User: The target is endonuclease MutS2 from Hyphomicrobiales.

Target sequence: MRTALRRGSRSVDASIDLHGMRQAEAHAALIGFLHRSRAAGHAVVLVVTGKGGGGGDPYAERGVLRRSVPHWLQLPELRPLVVGFEEAAHHHGGGGALYIRLRRR

Starting nanobody, numbered sequentially along the chain: QVQLQESGGGLVQAGGSLRLSCTTSGRTFGNYLLSWFRQAPGEEREFVGAIRSGVDITYYADSVKGRFTISRDNAKNTFYLQMNSLKTEDTAVYYCAAAKNVFSVKKEEEYDYWGQGTQVTVSS

This is the structural model for those sequences.
């Protein structure tokens, strides 16, 4: 069934915004968020990695979290929690968010 | 500081449509999870749907999927709940709410800011 995805909607149990965090802070926050979400029985969560677009010093590191979060999800400390992930639809030129499907336990 | 105000409530016949608006003020609209809740008499508030501002991703409670649509108008600092195919069960006070991060999107306790509510009454 693809109805929710085609209509730009999907069931989401929890959401965290990591944009603007330094990598070490974002990594720790993501680990804690995913462990708590799996323990709570959540199936899908939405993680925001950036807003996209714009100038300034934060934009010199634009895309860092967008590239790093997928990498972190595949490392041993998080891989056991994750069935899969996919980039959420976005309207801006920059990366934005990931849907993460959590392994049930 | 985010301030929220709903409008557009009223009386409508079953099968009809109604559009609610939530106007936000302050500079925080671009990063917030902006949600609609509703509360029928004698019931707890229940989640209806949300839009994650900034990336414009929407999601909905099962009871309203396919009938309700959430959208934003950046120029007006407003987000909307378009309600189609209304049923008498949709009768409730509708609230808009906002939060940066939520551990459970359906729990009203996780939302920091609330509107005053607008009544929607669906008659048979």
């Amino acid at each position: 069934m693809r109805t929710a995805l085609r209509r730009g909607s999907r069931s989401v149990d929890a959401s965290i915004d990591l944009h603007g965090m330094r990598q070490a802070e974002a990594h720790a926050a993501l680990i804690g968020f995913l462990h708590r979400s799996r323990a709570a029985g959540h199936a899908v969560v939405l993680v925001v990695t950036g807003k996209g677009g714009g100038g300034g010093d934060p934009y010199a590191e634009r895309g860092v979290l967008r590239r790093s979060v997928p990498h972190w999800l595949q490392l041993p400390e998080l891989r056991p929690l994750v069935v899969g992930f996919e980039e959420a639809a976005h309207h801006h030129g920059g990366g934005g968010a990931l849907y993460i499907r959590l392994r049930r336990r | 500081q985010v301030q929220l105000q709903e409008s557009g409530g009223g009386l409508v016949q079953a099968g009809g449509s109604l559009r609610l608006s939530c106007t936000t003020s302050g500079r925080t609209f671009g990063n917030y999870l902006l949600s609609w809740f509703r509360q029928a008499p004698g019931e707890e508030r229940e989640f209806v749907g949300a839009i994650r501002s900034g990336v414009d991703i929407t999601y909905y409670a099962d009871s309203v999927k396919g009938r309700f649509t959430i959208s934003r108008d950046n120029a007006k600092n407003t987000f909307y709940l378009q309600m189609n195919s209304l049923k008498t069960e949709d009768t409730a006070v509708y609230y808009c709410a906002a939060a940066k991060n939520v551990f459970s999107v359906k729990k009203e306790e996780e939302y920091d800011y609330w509107g005053q509510g607008t009544q929607v009454t669906v008659s048979s």

All structures and changes in binding here are predicted, not measured.

What happens in the first trial, with binder mutations K100N and F103I?

Model: Predicted affinity falls sharply. Binder Phe103 rests against target Arg36, Ser37, Ala40 and His42, while Lys100 only grazes target Asp17 and His19. The variant cannot be placed reliably on the target. Losing the aromatic ring may matter, but the two effects cannot be separated. The starting design remains the current lead.

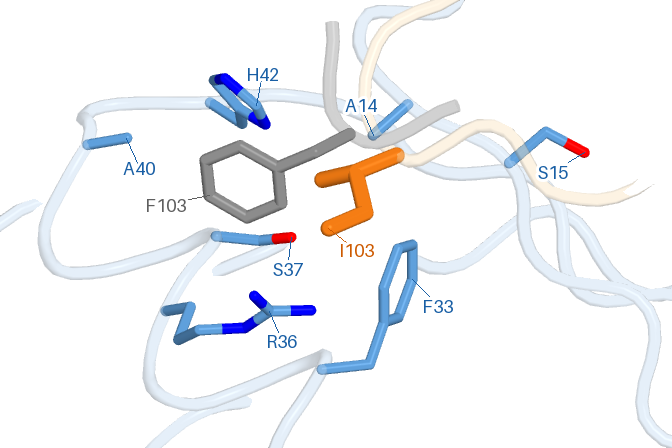
F103I is overlaid on the earlier pose near target Arg36, Ser37, Ala40 and His42, with the old side chain gray, the new one orange and target residues blue. In every panel, a dashed line is a polar contact in that particular model; some don't hold up in repeat predictions, and the text doesn't count them.

User: What about K100L with V105R?

Model: This is a much poorer predicted binder. Binder Val105 lies along target Val12, Asp13 and Ala14, sharing a backbone hydrogen bond with Asp13. A long, charged arginine may fit badly there, though the new contacts are uncertain and K100L could contribute.

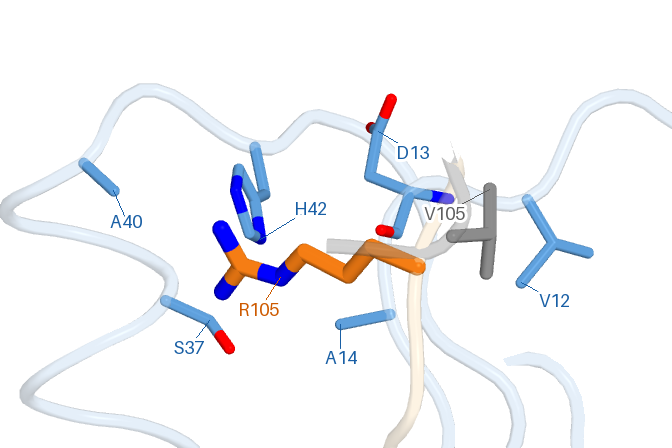
V105R is overlaid on the earlier pose beside target Val12, Asp13 and Ala14.

User: How do R52Q and V105I fare?

Model: They are predicted to weaken binding. Binder Arg52, in CDR2, hydrogen-bonds to target Ser15 and leans on Leu46 and Val48. Glutamine is shorter and uncharged, while isoleucine adds bulk at 105. With no dependable structure for the pair, either could be responsible.

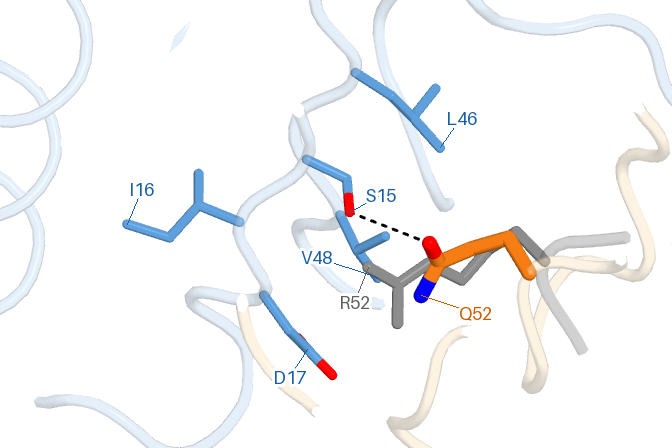
R52Q is shown with target Ser15, Asp17, Leu46 and Val48.

User: And R52H alone?

Model: Predicted affinity falls, and the binding arrangement becomes uncertain. Histidine is shorter than arginine and mostly neutral, so it probably cannot both reach target Ser15 and cover Leu46 and Val48.

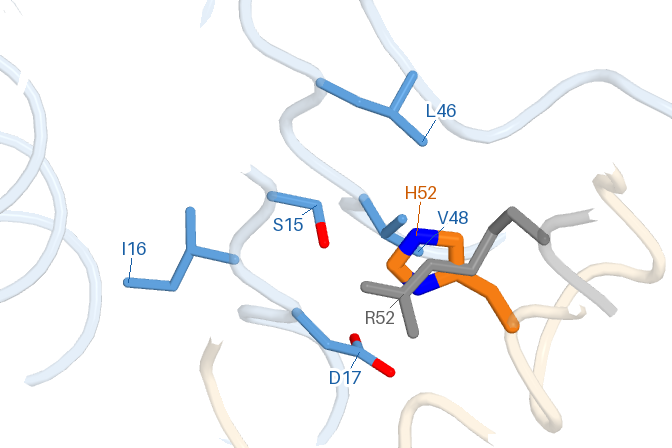
R52H appears among target Ser15, Asp17, Leu46 and Val48.

User: What do N31R and R52Y do?

Model: They are expected to reduce affinity greatly. Binder Asn31, in CDR1, touches target His19, and the pair changes that residue while swapping flexible, charged Arg52 for a rigid ring. No reliable pose emerges. The histidine result makes position 52 a suspect without clearing N31R.

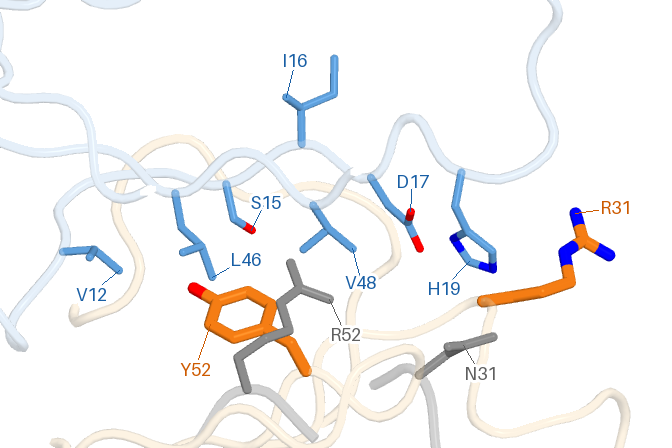
R52Y and N31R are shown with target Ser15, His19, Leu46 and Val48.

User: What about N101A with V105I?

Model: Predicted affinity falls steeply. Binder Asn101, in CDR3, contacts target Ile16 and hydrogen-bonds to the backbone of Asp17. Alanine has no amide for that bond, a plausible cost, but V105I is also present and the new geometry is unresolved.

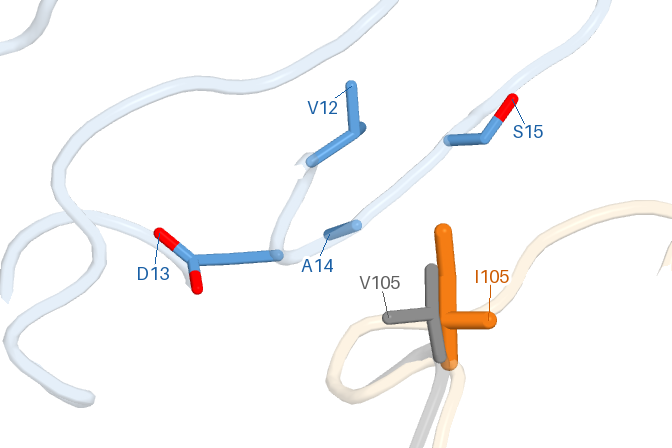
V105I sits beside target Val12, Asp13, Ala14 and Ser15.

User: What does F29S do?

Model: It gives a poorer predicted binder, with no settled pose. Binder Phe29 has no consistent target contact, so contacts do not explain this; its ring may support the shape of CDR1. The starting design is still the current lead.

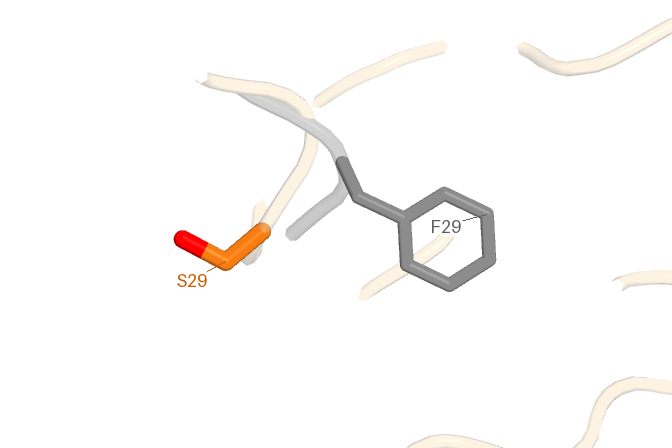
F29S is overlaid on the earlier pose, with no target residue close enough to draw.

User: How does G54R fare?

Model: Predicted affinity rises. Binder Gly54, in CDR2, only brushes target Lys51, whereas arginine lies against target His19 and hydrogen-bonds to it. Binder Arg52 also gains a salt bridge to target Asp17, although Phe103 loses its packing against target Ser37 and His42. The new polar contacts seem to outweigh that loss, and G54R joins the current lead.

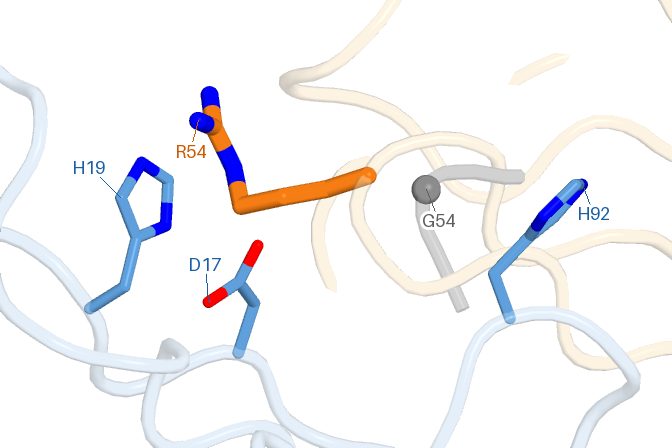
G54R is shown with target Asp17, His19 and His92.

User: What if that position then takes R54M?

Model: The mutation is predicted to weaken binding. Methionine still touches target His19, but the hydrogen bond goes, as does the bridge between binder Arg52 and target Asp17. A long side chain alone appears insufficient, and Arg54 stays.

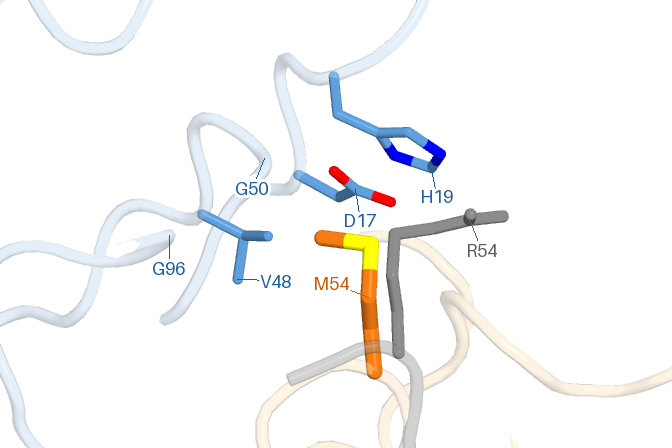
R54M appears near target Asp17, His19 and Val48.

User: What about F103Y?

Model: It is expected to enhance affinity. In the current lead, binder Phe103 rests on Phe33 and Arg36 of a target helix, and its backbone hydrogen-bonds to target His42. Tyrosine keeps the same contacts, so they do not explain the gain, though its hydroxyl may suit the polar surroundings of Arg36. Tyr103 is carried forward.

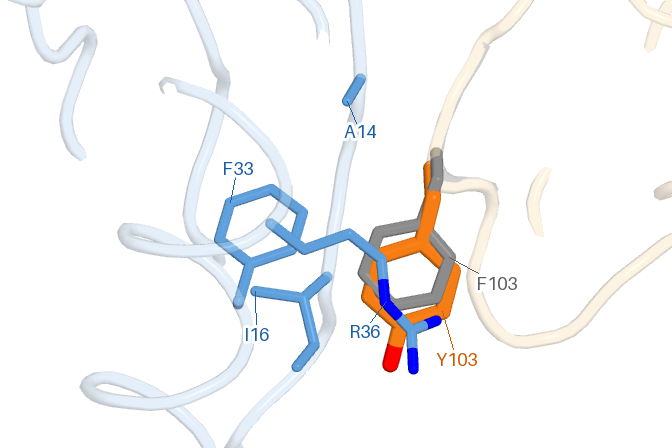
F103Y is shown beside target Phe33 and Arg36.

User: And R52W?

Model: Predicted affinity falls a long way. Binder Arg52 now hydrogen-bonds to both the side chain and backbone of target Ser15, pairs with Asp17 and covers Leu46 and Val48. Bulky, neutral tryptophan probably cannot sustain that network. The variant has no trustworthy pose and is dropped.

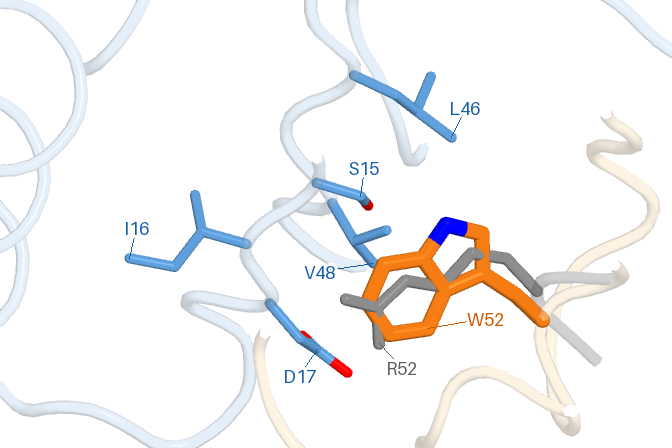
R52W is overlaid on the earlier pose among target Ser15, Asp17, Leu46 and Val48.

User: What happens with N101M and V102A?

Model: The result is a far poorer predicted binder, of uncertain orientation. Methionine cannot reproduce the amide hydrogen bond from binder Asn101 to the target Asp17 backbone. Binder Val102 pairs backbone to backbone with target Ser15; alanine could keep that bond but favors an extended strand less. Either mutation may hurt, and neither is kept.

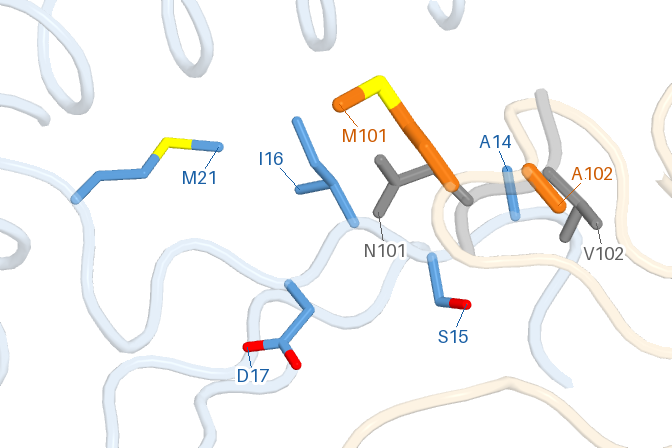
N101M and V102A are shown along target Ser15, Ile16 and Asp17.

User: How about Y59T with E110D?

Model: The pair is predicted to strengthen binding. Binder Tyr59, in CDR2, touches target Val12, and the smaller threonine keeps that contact while adding a hydrogen bond to its backbone. Binder Ile57 gains contact with target Tyr99, while binder Lys65 loses a hydrogen bond to target Ser9 and binder Val105 leaves target Ala14. Position 110 has no lasting contact before or after, so Y59T is the likelier cause, though it is not tested alone. Both enter the current lead.

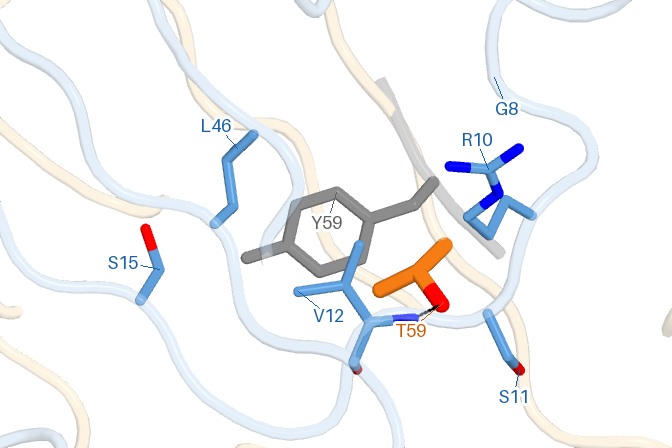
Y59T appears near target Arg10, Ser11 and Val12.

User: What do V55T and Y103I do?

Model: They are expected to reduce affinity severely. Threonine adds a hydroxyl where binder Val55 meets nonpolar target Ala97, and isoleucine removes the ring lying on target Phe33 and Arg36. The new contacts are unclear. Both trials containing Ile103 fare badly, but neither isolates it.

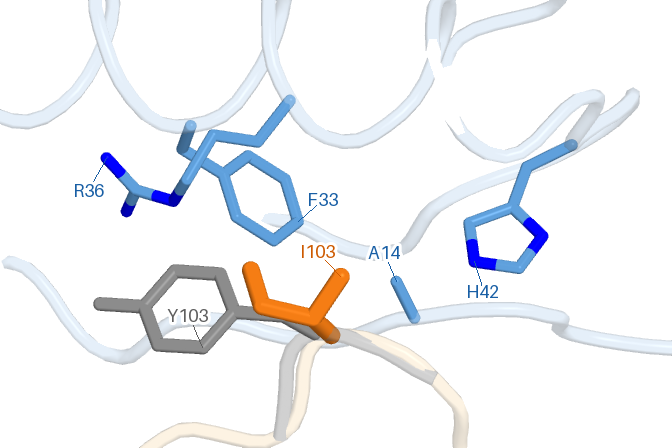
Y103I is shown with target Phe33, Arg36 and His42.

User: And R54V with N101A?

Model: Predicted affinity falls heavily, and the variant has no clear placement. In the current lead, binder Arg54 forms a salt bridge with target Asp17, hydrogen-bonds to His19 and touches Val48. Binder Asn101 bonds to the backbone of that same Asp17, so the pair probably removes two holds on one target residue.

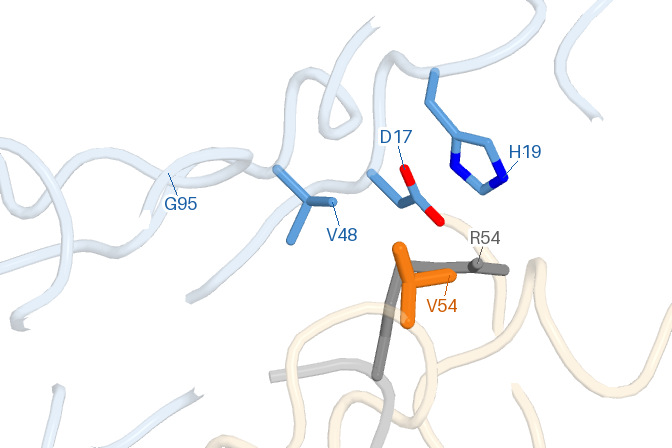
R54V appears beside target Asp17, His19 and Val48.

User: What about Y103R?

Model: It is predicted to weaken binding greatly. The backbone bond to target His42 survives, but packing against target Phe33 and Arg36 gives way to a positive charge close to Arg36, suggesting repulsion. Binder Arg52 also loses its bond to the target Ser15 backbone. Tyr103 stays.

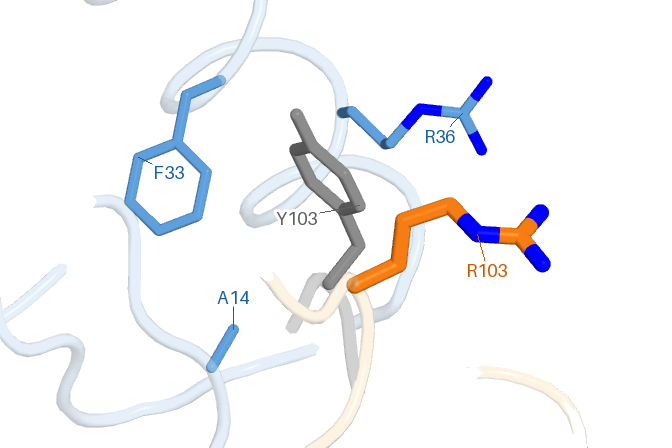
Y103R is shown with target Ala14, Phe33 and Arg36.

User: How does V105K fare?

Model: It makes a much poorer predicted binder. Binder Val105 touches target Asp13 and pairs with its backbone, while the lysine variant cannot be positioned reliably. The nearby acid does not appear to reward a positive charge here, perhaps because compact, branched valine supports the backbone pairing better.

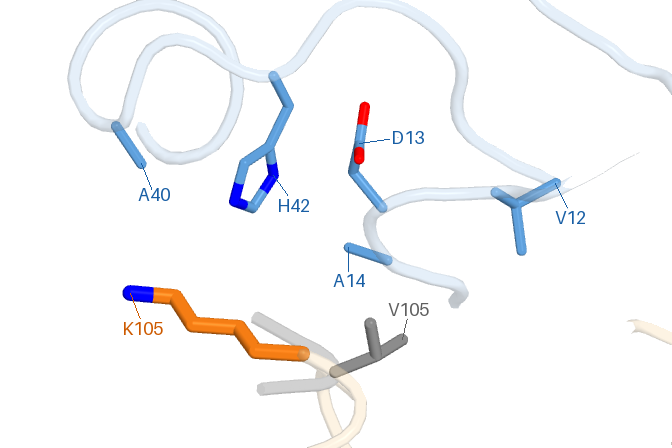
V105K sits near target Val12, Asp13 and Ala14.

User: And V105Y?

Model: Predicted affinity falls. Tyrosine keeps the backbone bond to target Asp13 and spreads over Val12 through Ser15. Elsewhere, binder Arg54 loses contact with target Val48, and binder Ile57 with target Tyr99. The ring may gain local contact at the expense of the overall fit, and Val105 stays.

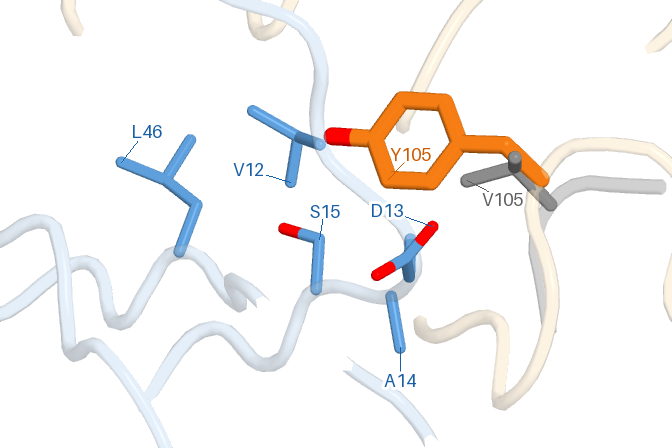
V105Y is shown along target Val12, Asp13, Ala14 and Ser15.

User: What happens with Y103D and S104N?

Model: Together they are expected to enhance affinity. Binder Asp103 gives up tyrosine's contact with target Phe33 but forms a salt bridge with Arg36 and keeps the backbone bond to His42. Binder Asn104 settles against target His42, which serine only skims. Binder Val105 regains target Val12 and Ala14, while Arg54 loses target Val48. Charge pairing would fit the opposite result for Y103R, although S104N may share the credit. Both are kept.

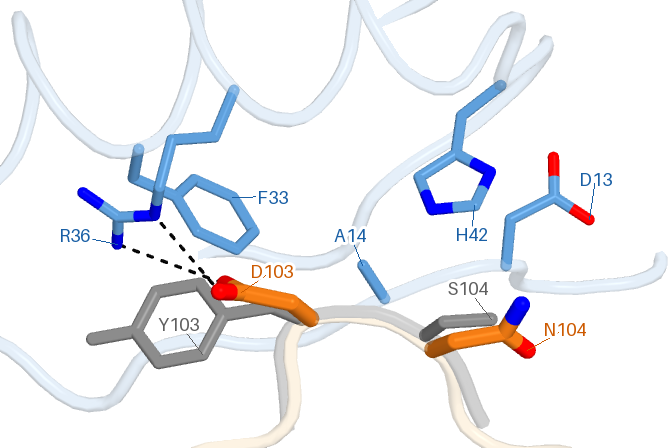
Y103D and S104N are shown with target Phe33, Arg36 and His42.

User: Which design is best overall?

Model: The current lead, carrying G54R, Y59T, F103D, S104N and E110D, is a far better predicted binder than the start, and its interface is modelled with confidence.

Final sequence: QVQLQESGGGLVQAGGSLRLSCTTSGRTFGNYLLSWFRQAPGEEREFVGAIRSRVDITTYADSVKGRFTISRDNAKNTFYLQMNSLKTEDTAVYYCAAAKNVDNVKKEEDYDYWGQGTQVTVSS

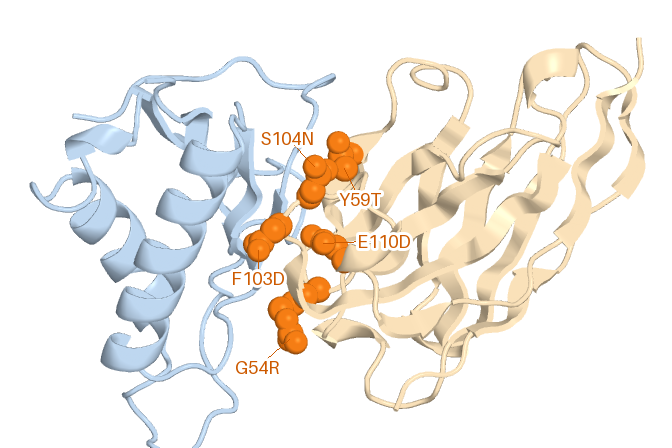
The whole final complex shows the target in pale blue and the binder in pale orange, with side chains that differ from the start as orange spheres.

User: What does this target want from a binder?

Model: The predictions favor a binder that holds the target stretch from Val12 to His19 with both CDR2 and CDR3. In CDR2, they favor arginine at 52 and 54, combining reach with positive charge: both pair with target Asp17, with Arg52 also bonding to target Ser15 and Arg54 lying against target His19. Nonpolar binder Val55 and Ile57 cover the patch around target Leu46, Val48, Ala97 and Tyr99, and a small hydroxyl side chain at 59 can bond to the target Val12 backbone.

In CDR3, the favored design keeps the Asn101 amide for the target Asp17 backbone, and valines at 102 and 105 that pair backbone to backbone with target Ser15 and Asp13. Binder position 103 faces target Arg36, where tyrosine is preferred to phenylalanine, and aspartate accompanied by Asn104 does better still.

The predictions argue against replacing either CDR2 arginine, placing positive charge at 103 or 105, or putting a large ring at 105. Replacing Asn101 also looks unfavorable, though it is only tried alongside other mutations. They also favor keeping binder Phe29, which appears to matter even without a steady contact with the target.